Tuning an antibody against a HicA toxin

A histidine sits on a strand of this target, where both chains of the starting antibody reach it. The target is a bacterial HicA family toxin from a type II toxin-antitoxin system, and the binder is an antibody Fv. Every structure and binding effect here is computed rather than measured, and could be mistaken.

The target sequence: MPKFPVDAPKQRVIKSLEILGFRVIREREHISMERENPDGTKTPLTMPNHSKIKASTLRTICTQAGISRDDFLNAYEKT

The starting design: VH: QVQLVQSGAEVRKPGASVKVSCKASGDSFTLYANSWVRQAPGQGLEWMGSIITAFDSIAYAQKFQGRVTITADESTSTAYMELSSLRSEDTAIYYCARSTIYQMTLDSWGKGTLVTVSS VL: DIQMTQSPSTLSASIGDRVTITCRASEGIRYFLAWYQQKPGKAPKLLIYKASTLQSGAPSRFSGSGSGTDFTLTISSLQPDDFATYYCQQFYSDGETFGGGTKLEIK

Here is the predicted structure of the unmutated complex.
Amino acid sequence: MPKFPVDAPKQRVIKSLEILGFRVIREREHISMERENPDGTKTPLTMPNHSKIKASTLRTICTQAGISRDDFLNAYEKT
Amino acid sequence: QVQLVQSGAEVRKPGASVKVSCKASGDSFTLYANSWVRQAPGQGLEWMGSIITAFDSIAYAQKFQGRVTITADESTSTAYMELSSLRSEDTAIYYCARSTIYQMTLDSWGKGTLVTVSS
Amino acid sequence: DIQMTQSPSTLSASIGDRVTITCRASEGIRYFLAWYQQKPGKAPKLLIYKASTLQSGAPSRFSGSGSGTDFTLTISSLQPDDFATYYCQQFYSDGETFGGGTKLEIK
């Protein structure tokens, strides 16, 4: 079973989430992102504004946004 | 349903520090943000800061930057707020509150901890 | 930090009245706005989030509207349980900030 990357670069994580349809709304101590879903609903997401993102943090981000591990890792490989 | 149990009332002199605790029971501690909001007598609500343990991150209100320290202990499901260099205008009820990571709205609140700063 | 200006600061109304409370942000916050109700001696209680979504368990006479900078909380028919202080809060960015509050009093 493929695992989340260890200490993923912030910008690569952001690009991965952008491939999945999210866009950055605002950046401060936390980064707020949002995706508009096909049914018209919106999925918000918050991530830490750290240079490196821990694997456990990636799991939490994906859980909160309803992103499967496979979908995230597939997007991550494209960046 | 989470319950947030705060530590008891405190009395301090100006210049001292106070540390208030907030223990969560029921739900997982790490899936939420823990926020601190105070209310001086007869006044409105004032957000002080939040900690997200899953992100190892903390945000502080600009007004309190440098005087407030927010920490958490996952093993005891307890968040802490310490306010230093106390002044009489810091007399207030200090609430802990909780939000989901994705919405950050404060859907669960403790009963508050009265902190009185007097000479 | 984003500043939230709430009006009126005090509102007197009678049971059965339609009540409107407003909140304005110093910069655009899209729909990232929540409303809280607080009764004397009690902690605040989440009433509405995402500007217009009613919190589970909140009475249907409460509704929220607005986006961007201007937001409204409406109580369609005021009940005795609704006399309280109401606060808005933005959660668009770090440094979550509250409006100054609106105390709703019995006329």

Binder residues are marked HC (heavy chain) or LC (light chain), and unmarked residues belong to the target. Numbering runs sequentially along each chain, not by an antibody scheme.

That histidine is His30, which is met by HC Ile52, HC Ser57 and LC Asp94. Nearby, HC Phe55 rests between the strand from Thr46 to Pro48 and the helix carrying Thr57, while HC Asp56 forms a salt bridge with Lys54. The light chain faces Ile25, Arg26 and Arg28. Each round makes its swaps in the best design so far and is compared with it.

1. Does HC p.Thr100Pro improve recognition of the target? Yes, predicted recognition improves greatly. Neither the threonine nor the proline keeps steady contact with the target from this CDR-H3 position. The changes come elsewhere: HC Leu31 now meets Thr63, HC Tyr102 meets Pro44, and HC Phe55 trades Thr60 for His30, which HC Ile52 leaves. Proline restricts the backbone, so it may hold the loop in a shape that suits the site. The swap is carried forward.

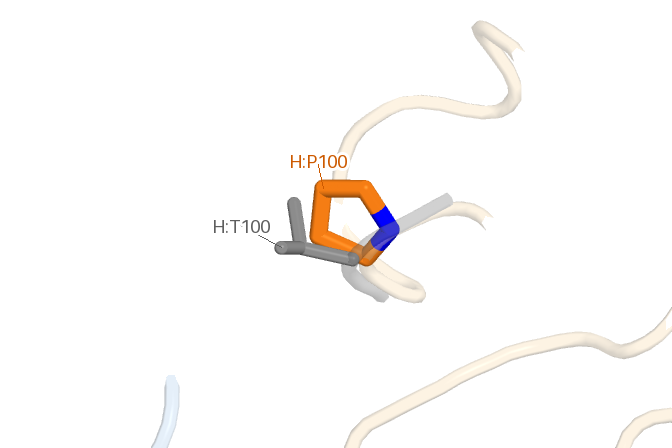
HC p.Thr100Pro, with the old side chain gray and the new one orange; target residues, blue in these close-ups, are too distant to appear here. Throughout, dashed lines are the polar contacts of just the one model drawn; only those that persist from model to model count as bonds in the text.

2. Do HC p.Gln103Leu and HC p.Met104Glu reduce affinity for the target? No, predicted affinity increases. Both lie in CDR-H3, where neither old residue had a lasting contact. HC Leu103 still has none, but HC Glu104 forms a salt bridge with Arg26 and hydrogen bonds with Ser32 and Thr46. A carboxylate suits this patch of positive charge and hydroxyls and is the likelier source of the gain, though the swaps arrive together. Both stay.

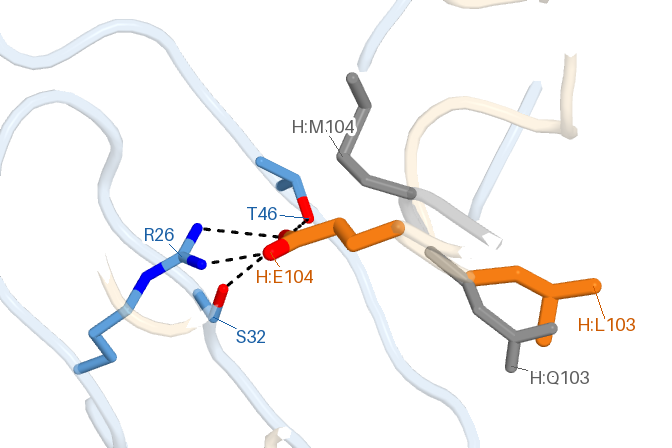
HC p.Gln103Leu and HC p.Met104Glu, with target Arg26, Ser32 and Thr46.

3. Should the HC p.Ala54Ser variant bind worse than the best design so far? No, it is expected to bind about the same. In CDR-H2, serine does what alanine did, lying against Thr60 and hydrogen bonding to Thr57 through its own backbone. The added hydroxyl appears to fit without finding a useful partner. HC Ala54 remains.

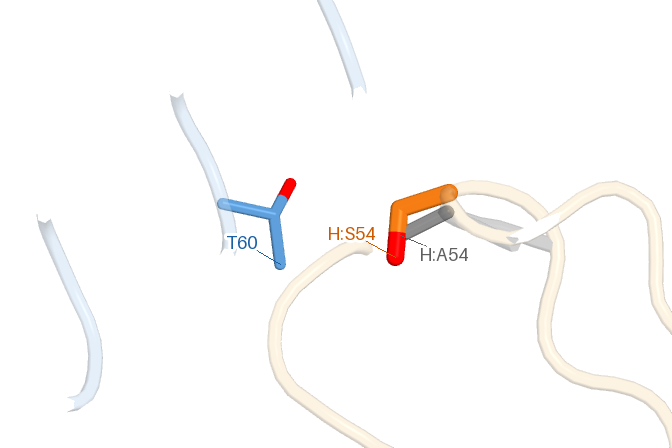
HC p.Ala54Ser beside target Thr60.

4. With HC p.Thr30Glu and HC p.Ala54His, would the complex be more or less stable? Far less stable, by the prediction. HC Thr30, in CDR-H1, only grazed Thr60, while HC Ala54 sat against it. The variant has no reliably placed structure, so its contacts cannot be read. A histidine ring may be too bulky where alanine and serine fit, but the new negative charge could also be responsible. Both swaps are dropped.

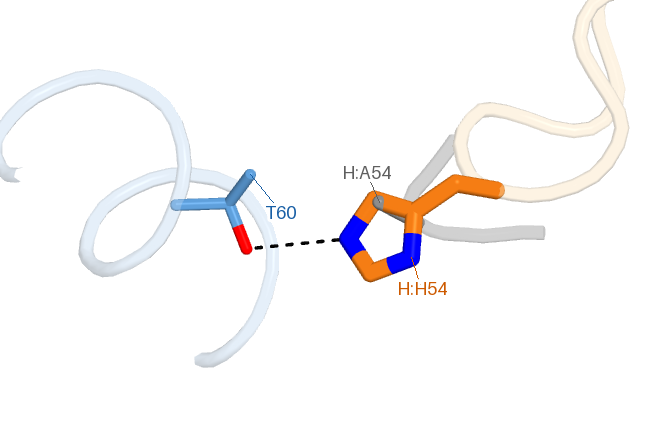
HC p.Ala54His with target Thr60.

5. Does HC p.Glu104Pro impair binding? Yes, predicted binding is badly impaired. Proline gives up the salt bridge to Arg26 and the hydrogen bonds to Ser32 and Thr46, and makes no steady contact in return. The light chain suffers too, as LC Tyr31 leaves Ile25 and LC Phe32 leaves Arg26 and Ser32. The lost polar contacts probably matter, and proline may also distort this part of CDR-H3. The glutamate stays.

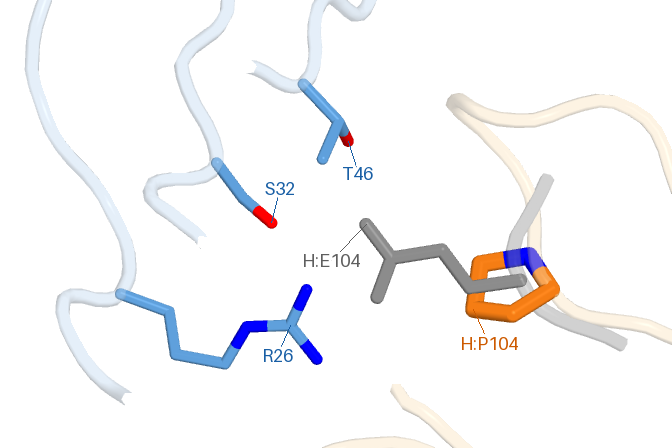
HC p.Glu104Pro with target Arg26, Ser32 and Thr46.

6. Do HC p.Tyr102Trp and LC p.Tyr31Phe improve recognition? No, modelled recognition is essentially unaffected. In CDR-H3, tryptophan leans on Pro44 and Gln64 just as tyrosine did. In CDR-L1, phenylalanine keeps the contact with Ile25 but lacks the hydroxyl that bonded to Glu34. Unless the effects cancel, the larger ring adds little and that bond is dispensable. Neither swap is kept.

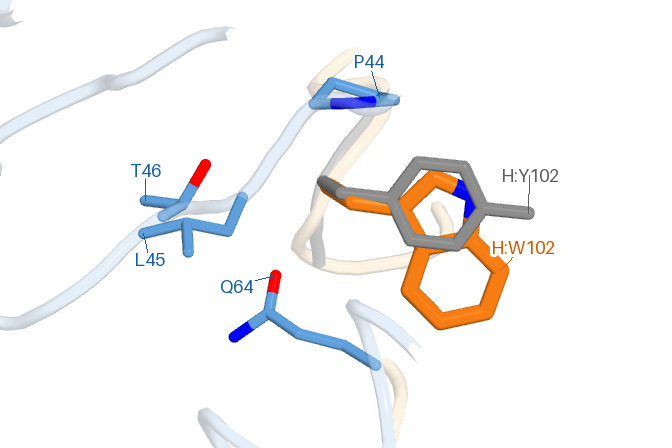
HC p.Tyr102Trp among target Pro44, Leu45, Thr46 and Gln64.

7. Does HC p.Tyr102Asn reduce affinity? No, the computed affinity rises. Where tyrosine simply rested on Pro44 and Gln64, asparagine hydrogen bonds to the backbone of both. It also touches Leu45, and its own backbone bonds to Gln64. Next door, HC Ile101 gains a backbone hydrogen bond to Thr46. Exposed target backbone seems better served here by a short amide than by an aromatic ring. The asparagine is carried forward.

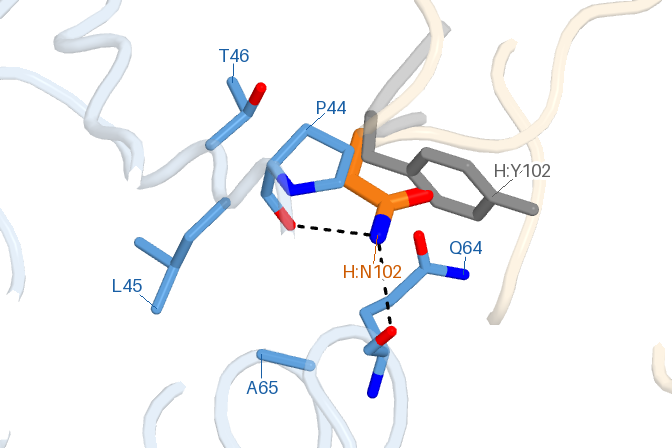
HC p.Tyr102Asn with target Pro44, Leu45, Thr46, Gln64 and Ala65.

8. Should a variant with HC p.Leu31His and LC p.Tyr92Asp bind worse than the best design so far? Yes, it is predicted to bind far worse. HC Leu31, in CDR-H1, lay against Thr63 and Gln64, with a backbone hydrogen bond to the latter. Histidine touches Thr60 and Thr63 and lets go of Gln64. In CDR-L3, aspartate makes salt bridges to Arg26 and Arg28, where the tyrosine had rested. Exposed salt bridges compete with water and may not repay the lost packing, though either swap could be the cause. Both are discarded.

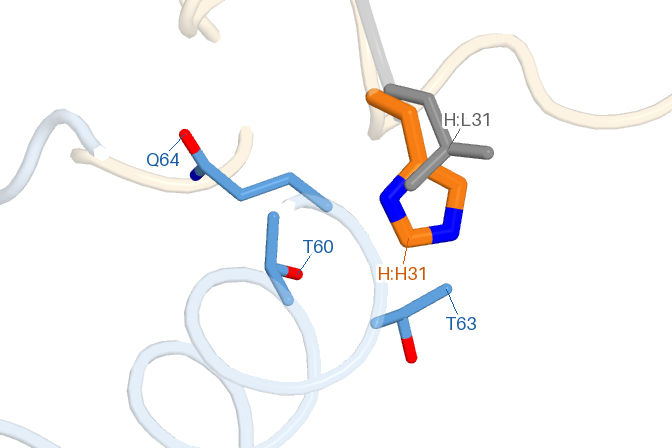
HC p.Leu31His beside target Thr60, Thr63 and Gln64.

9. If HC p.Thr30Leu goes in, is the complex more or less stable? It is predicted to be about equally stable. Leucine only brushes Thr60, as threonine did. This spot seems too near the rim for extra hydrophobic surface to be buried. The threonine remains.

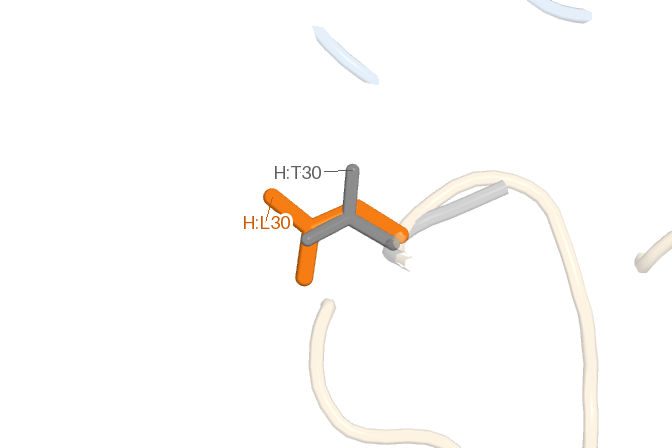
HC p.Thr30Leu, with no target residue near enough to draw.

10. Do LC p.Glu27Ile and LC p.Arg30Leu impair binding? No, they improve predicted binding. Both are in CDR-L1. The isoleucine gives up a salt bridge to Arg28 and has no steady contact. The leucine keeps the arginine's packing on Ile25 but loses its hydrogen bond to that residue's backbone, while LC Tyr92 gains a backbone bond to Arg26. These contacts only partly explain the gain. Leucine may be a better neighbor for nonpolar Ile25, and it removes a positive charge from an arginine-rich area. Both swaps are kept.

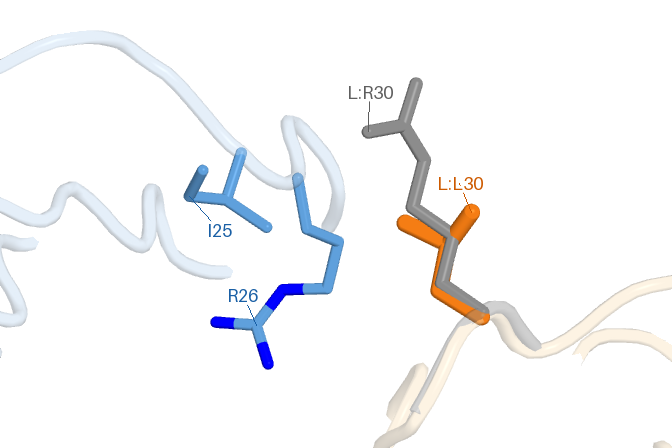
LC p.Arg30Leu with target Ile25 and Arg26.

11. Do HC p.Asn102Tyr and HC p.Glu104Gln improve recognition? No, predicted recognition worsens. The returning tyrosine covers Pro44, Leu45 and Gln64 and bonds through its own backbone, but loses asparagine's bonds to the target backbone. Glutamine hydrogen bonds to Arg26 and His30, yet cannot form the salt bridge and no longer bonds to Thr46. Round 7 suggests that the tyrosine accounts for some of the decline, and the lost charge may add to it. Neither swap is kept.

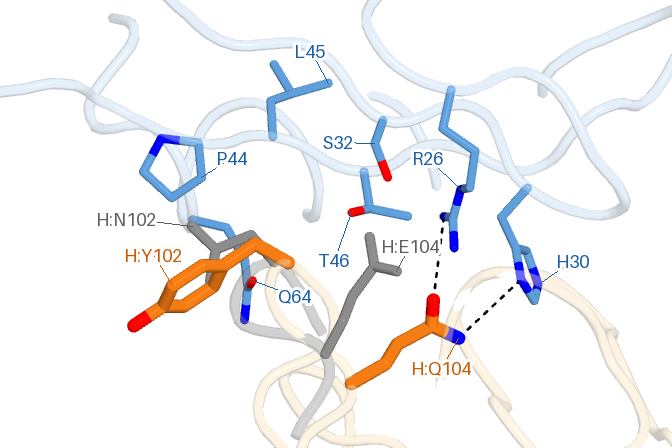
HC p.Asn102Tyr and HC p.Glu104Gln, with target residues including Arg26, His30, Pro44, Thr46 and Gln64.

12. Do HC p.Ile101Thr and LC p.Ser93Asp reduce affinity? No, modelled affinity holds steady. The CDR-H3 threonine keeps the backbone hydrogen bond to Thr46, while losing isoleucine's packing there and its backbone bond to Gln64. In CDR-L3, serine lay against Arg28, whereas aspartate only skims Arg28 and Glu29. With opposite charges side by side, an acid may have little to gain. The design is left as it was.

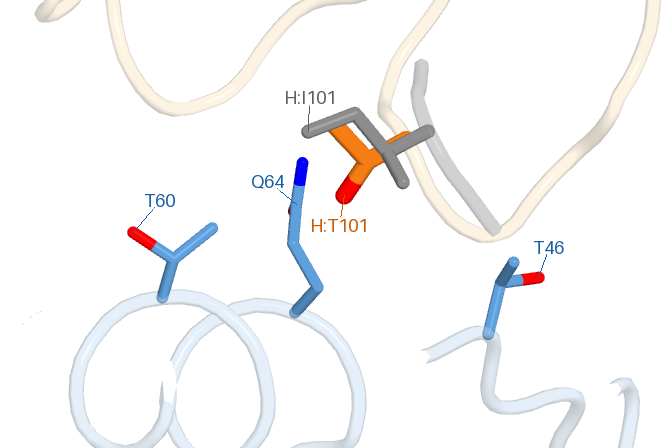
HC p.Ile101Thr with target Thr46, Thr60 and Gln64.

13. Should the variant with LC p.Tyr92Phe and LC p.Ser93Gly bind worse than the best design so far? No, about the same is expected. Phenylalanine still lies on Arg26 and Arg28, although the backbone bond to Arg26 goes. Glycine makes only glancing contact with Arg28 and Glu29. The ring, rather than its hydroxyl or the neighboring serine, seems to be the useful feature. Neither swap is adopted.

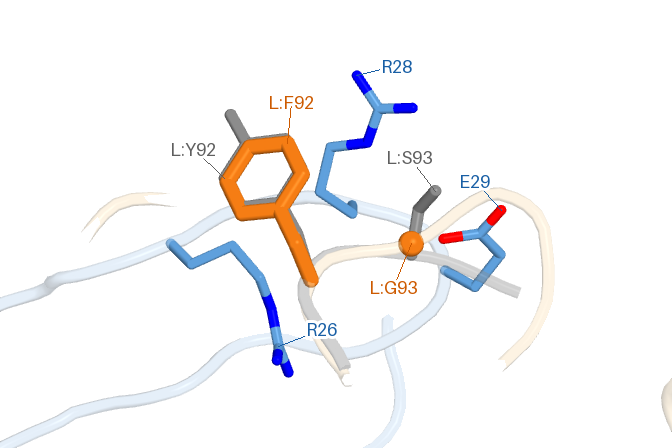
LC p.Tyr92Phe and LC p.Ser93Gly, with target Arg26, Arg28 and Glu29.

14. With LC p.Tyr31Ser, would the complex be more or less stable? About equally stable, the prediction says. Serine loses both the packing on Ile25 and the hydrogen bond to Glu34. As round 6 hinted, a visible contact may contribute little, perhaps because LC Leu30 and LC Phe32 also cover Ile25. The tyrosine stays.

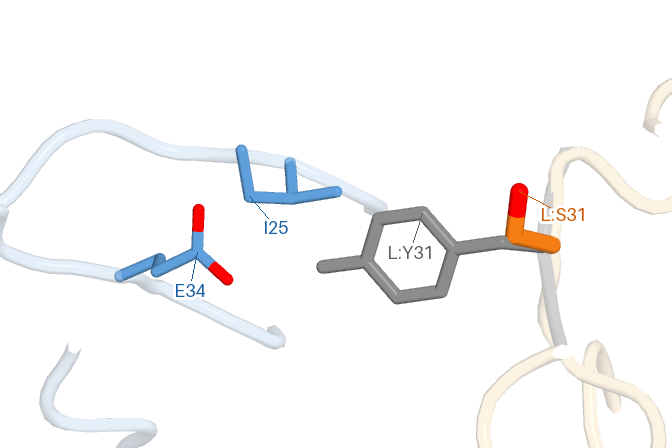
LC p.Tyr31Ser with target Ile25 and Glu34.

15. Do HC p.Ala54Gly and HC p.Ser57Gly impair binding? Yes, predicted binding falls sharply. HC Gly54 retains the backbone bond to Thr57 but loses the contact with Thr60, and HC Gly57 cannot make serine's hydrogen bond to His30. The glycines may also loosen CDR-H2, which carries HC Phe55 between them. Their separate effects are unknown, and both are dropped.

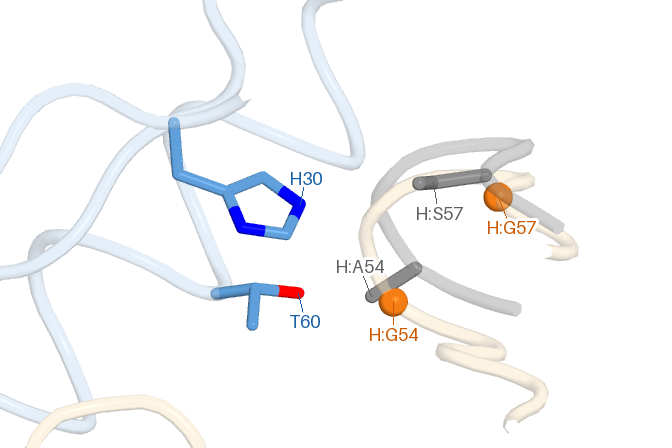
HC p.Ala54Gly and HC p.Ser57Gly, with target His30 and Thr60.

The best design overall comes from round 10. It carries HC p.Thr100Pro, p.Tyr102Asn, p.Gln103Leu and p.Met104Glu, with LC p.Glu27Ile and p.Arg30Leu. It is predicted to bind far better than the start, through a confidently modelled interface.

Its sequence: VH: QVQLVQSGAEVRKPGASVKVSCKASGDSFTLYANSWVRQAPGQGLEWMGSIITAFDSIAYAQKFQGRVTITADESTSTAYMELSSLRSEDTAIYYCARSPINLETLDSWGKGTLVTVSS VL: DIQMTQSPSTLSASIGDRVTITCRASIGILYFLAWYQQKPGKAPKLLIYKASTLQSGAPSRFSGSGSGTDFTLTISSLQPDDFATYYCQQFYSDGETFGGGTKLEIK

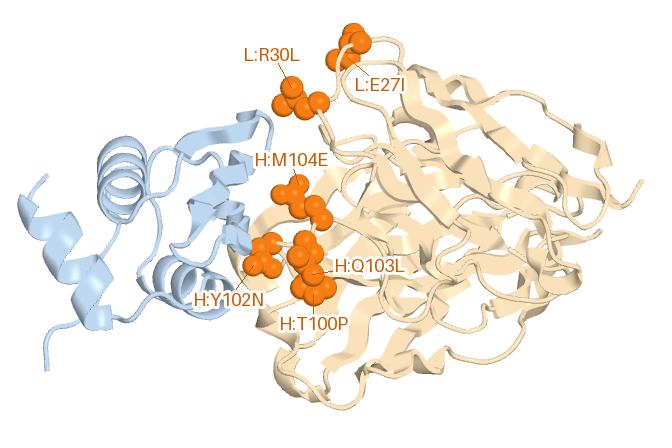
The final complex, with the target pale blue, the binder pale orange and the changed side chains as orange spheres.

What does this target want from a binder? In CDR-H3, the predictions favor proline at HC 100, a short amide at HC 102 for the backbone of Pro44 and Gln64, and glutamate at HC 104 for Arg26 and Thr46. In CDR-H2, they favor keeping alanine or serine at HC 54 and serine at HC 57 facing His30. HC Phe55 and HC Asp56 also carry the interface, though neither is tested by a swap.

At the edges, the favored design has leucine at HC 31 against Gln64, an aromatic ring at LC 92 over Arg26 and Arg28, and nonpolar residues at LC 27 and LC 30. That evidence comes from paired swaps. LC 31 and LC 93 look forgiving, and HC 30 accepts leucine.

The predictions argue against proline at HC 104 and a return to tyrosine at HC 102. They also disfavor glycines at both HC 54 and HC 57, histidine at HC 54 with glutamate at HC 30, and histidine at HC 31 with aspartate at LC 92, even though that aspartate adds salt bridges.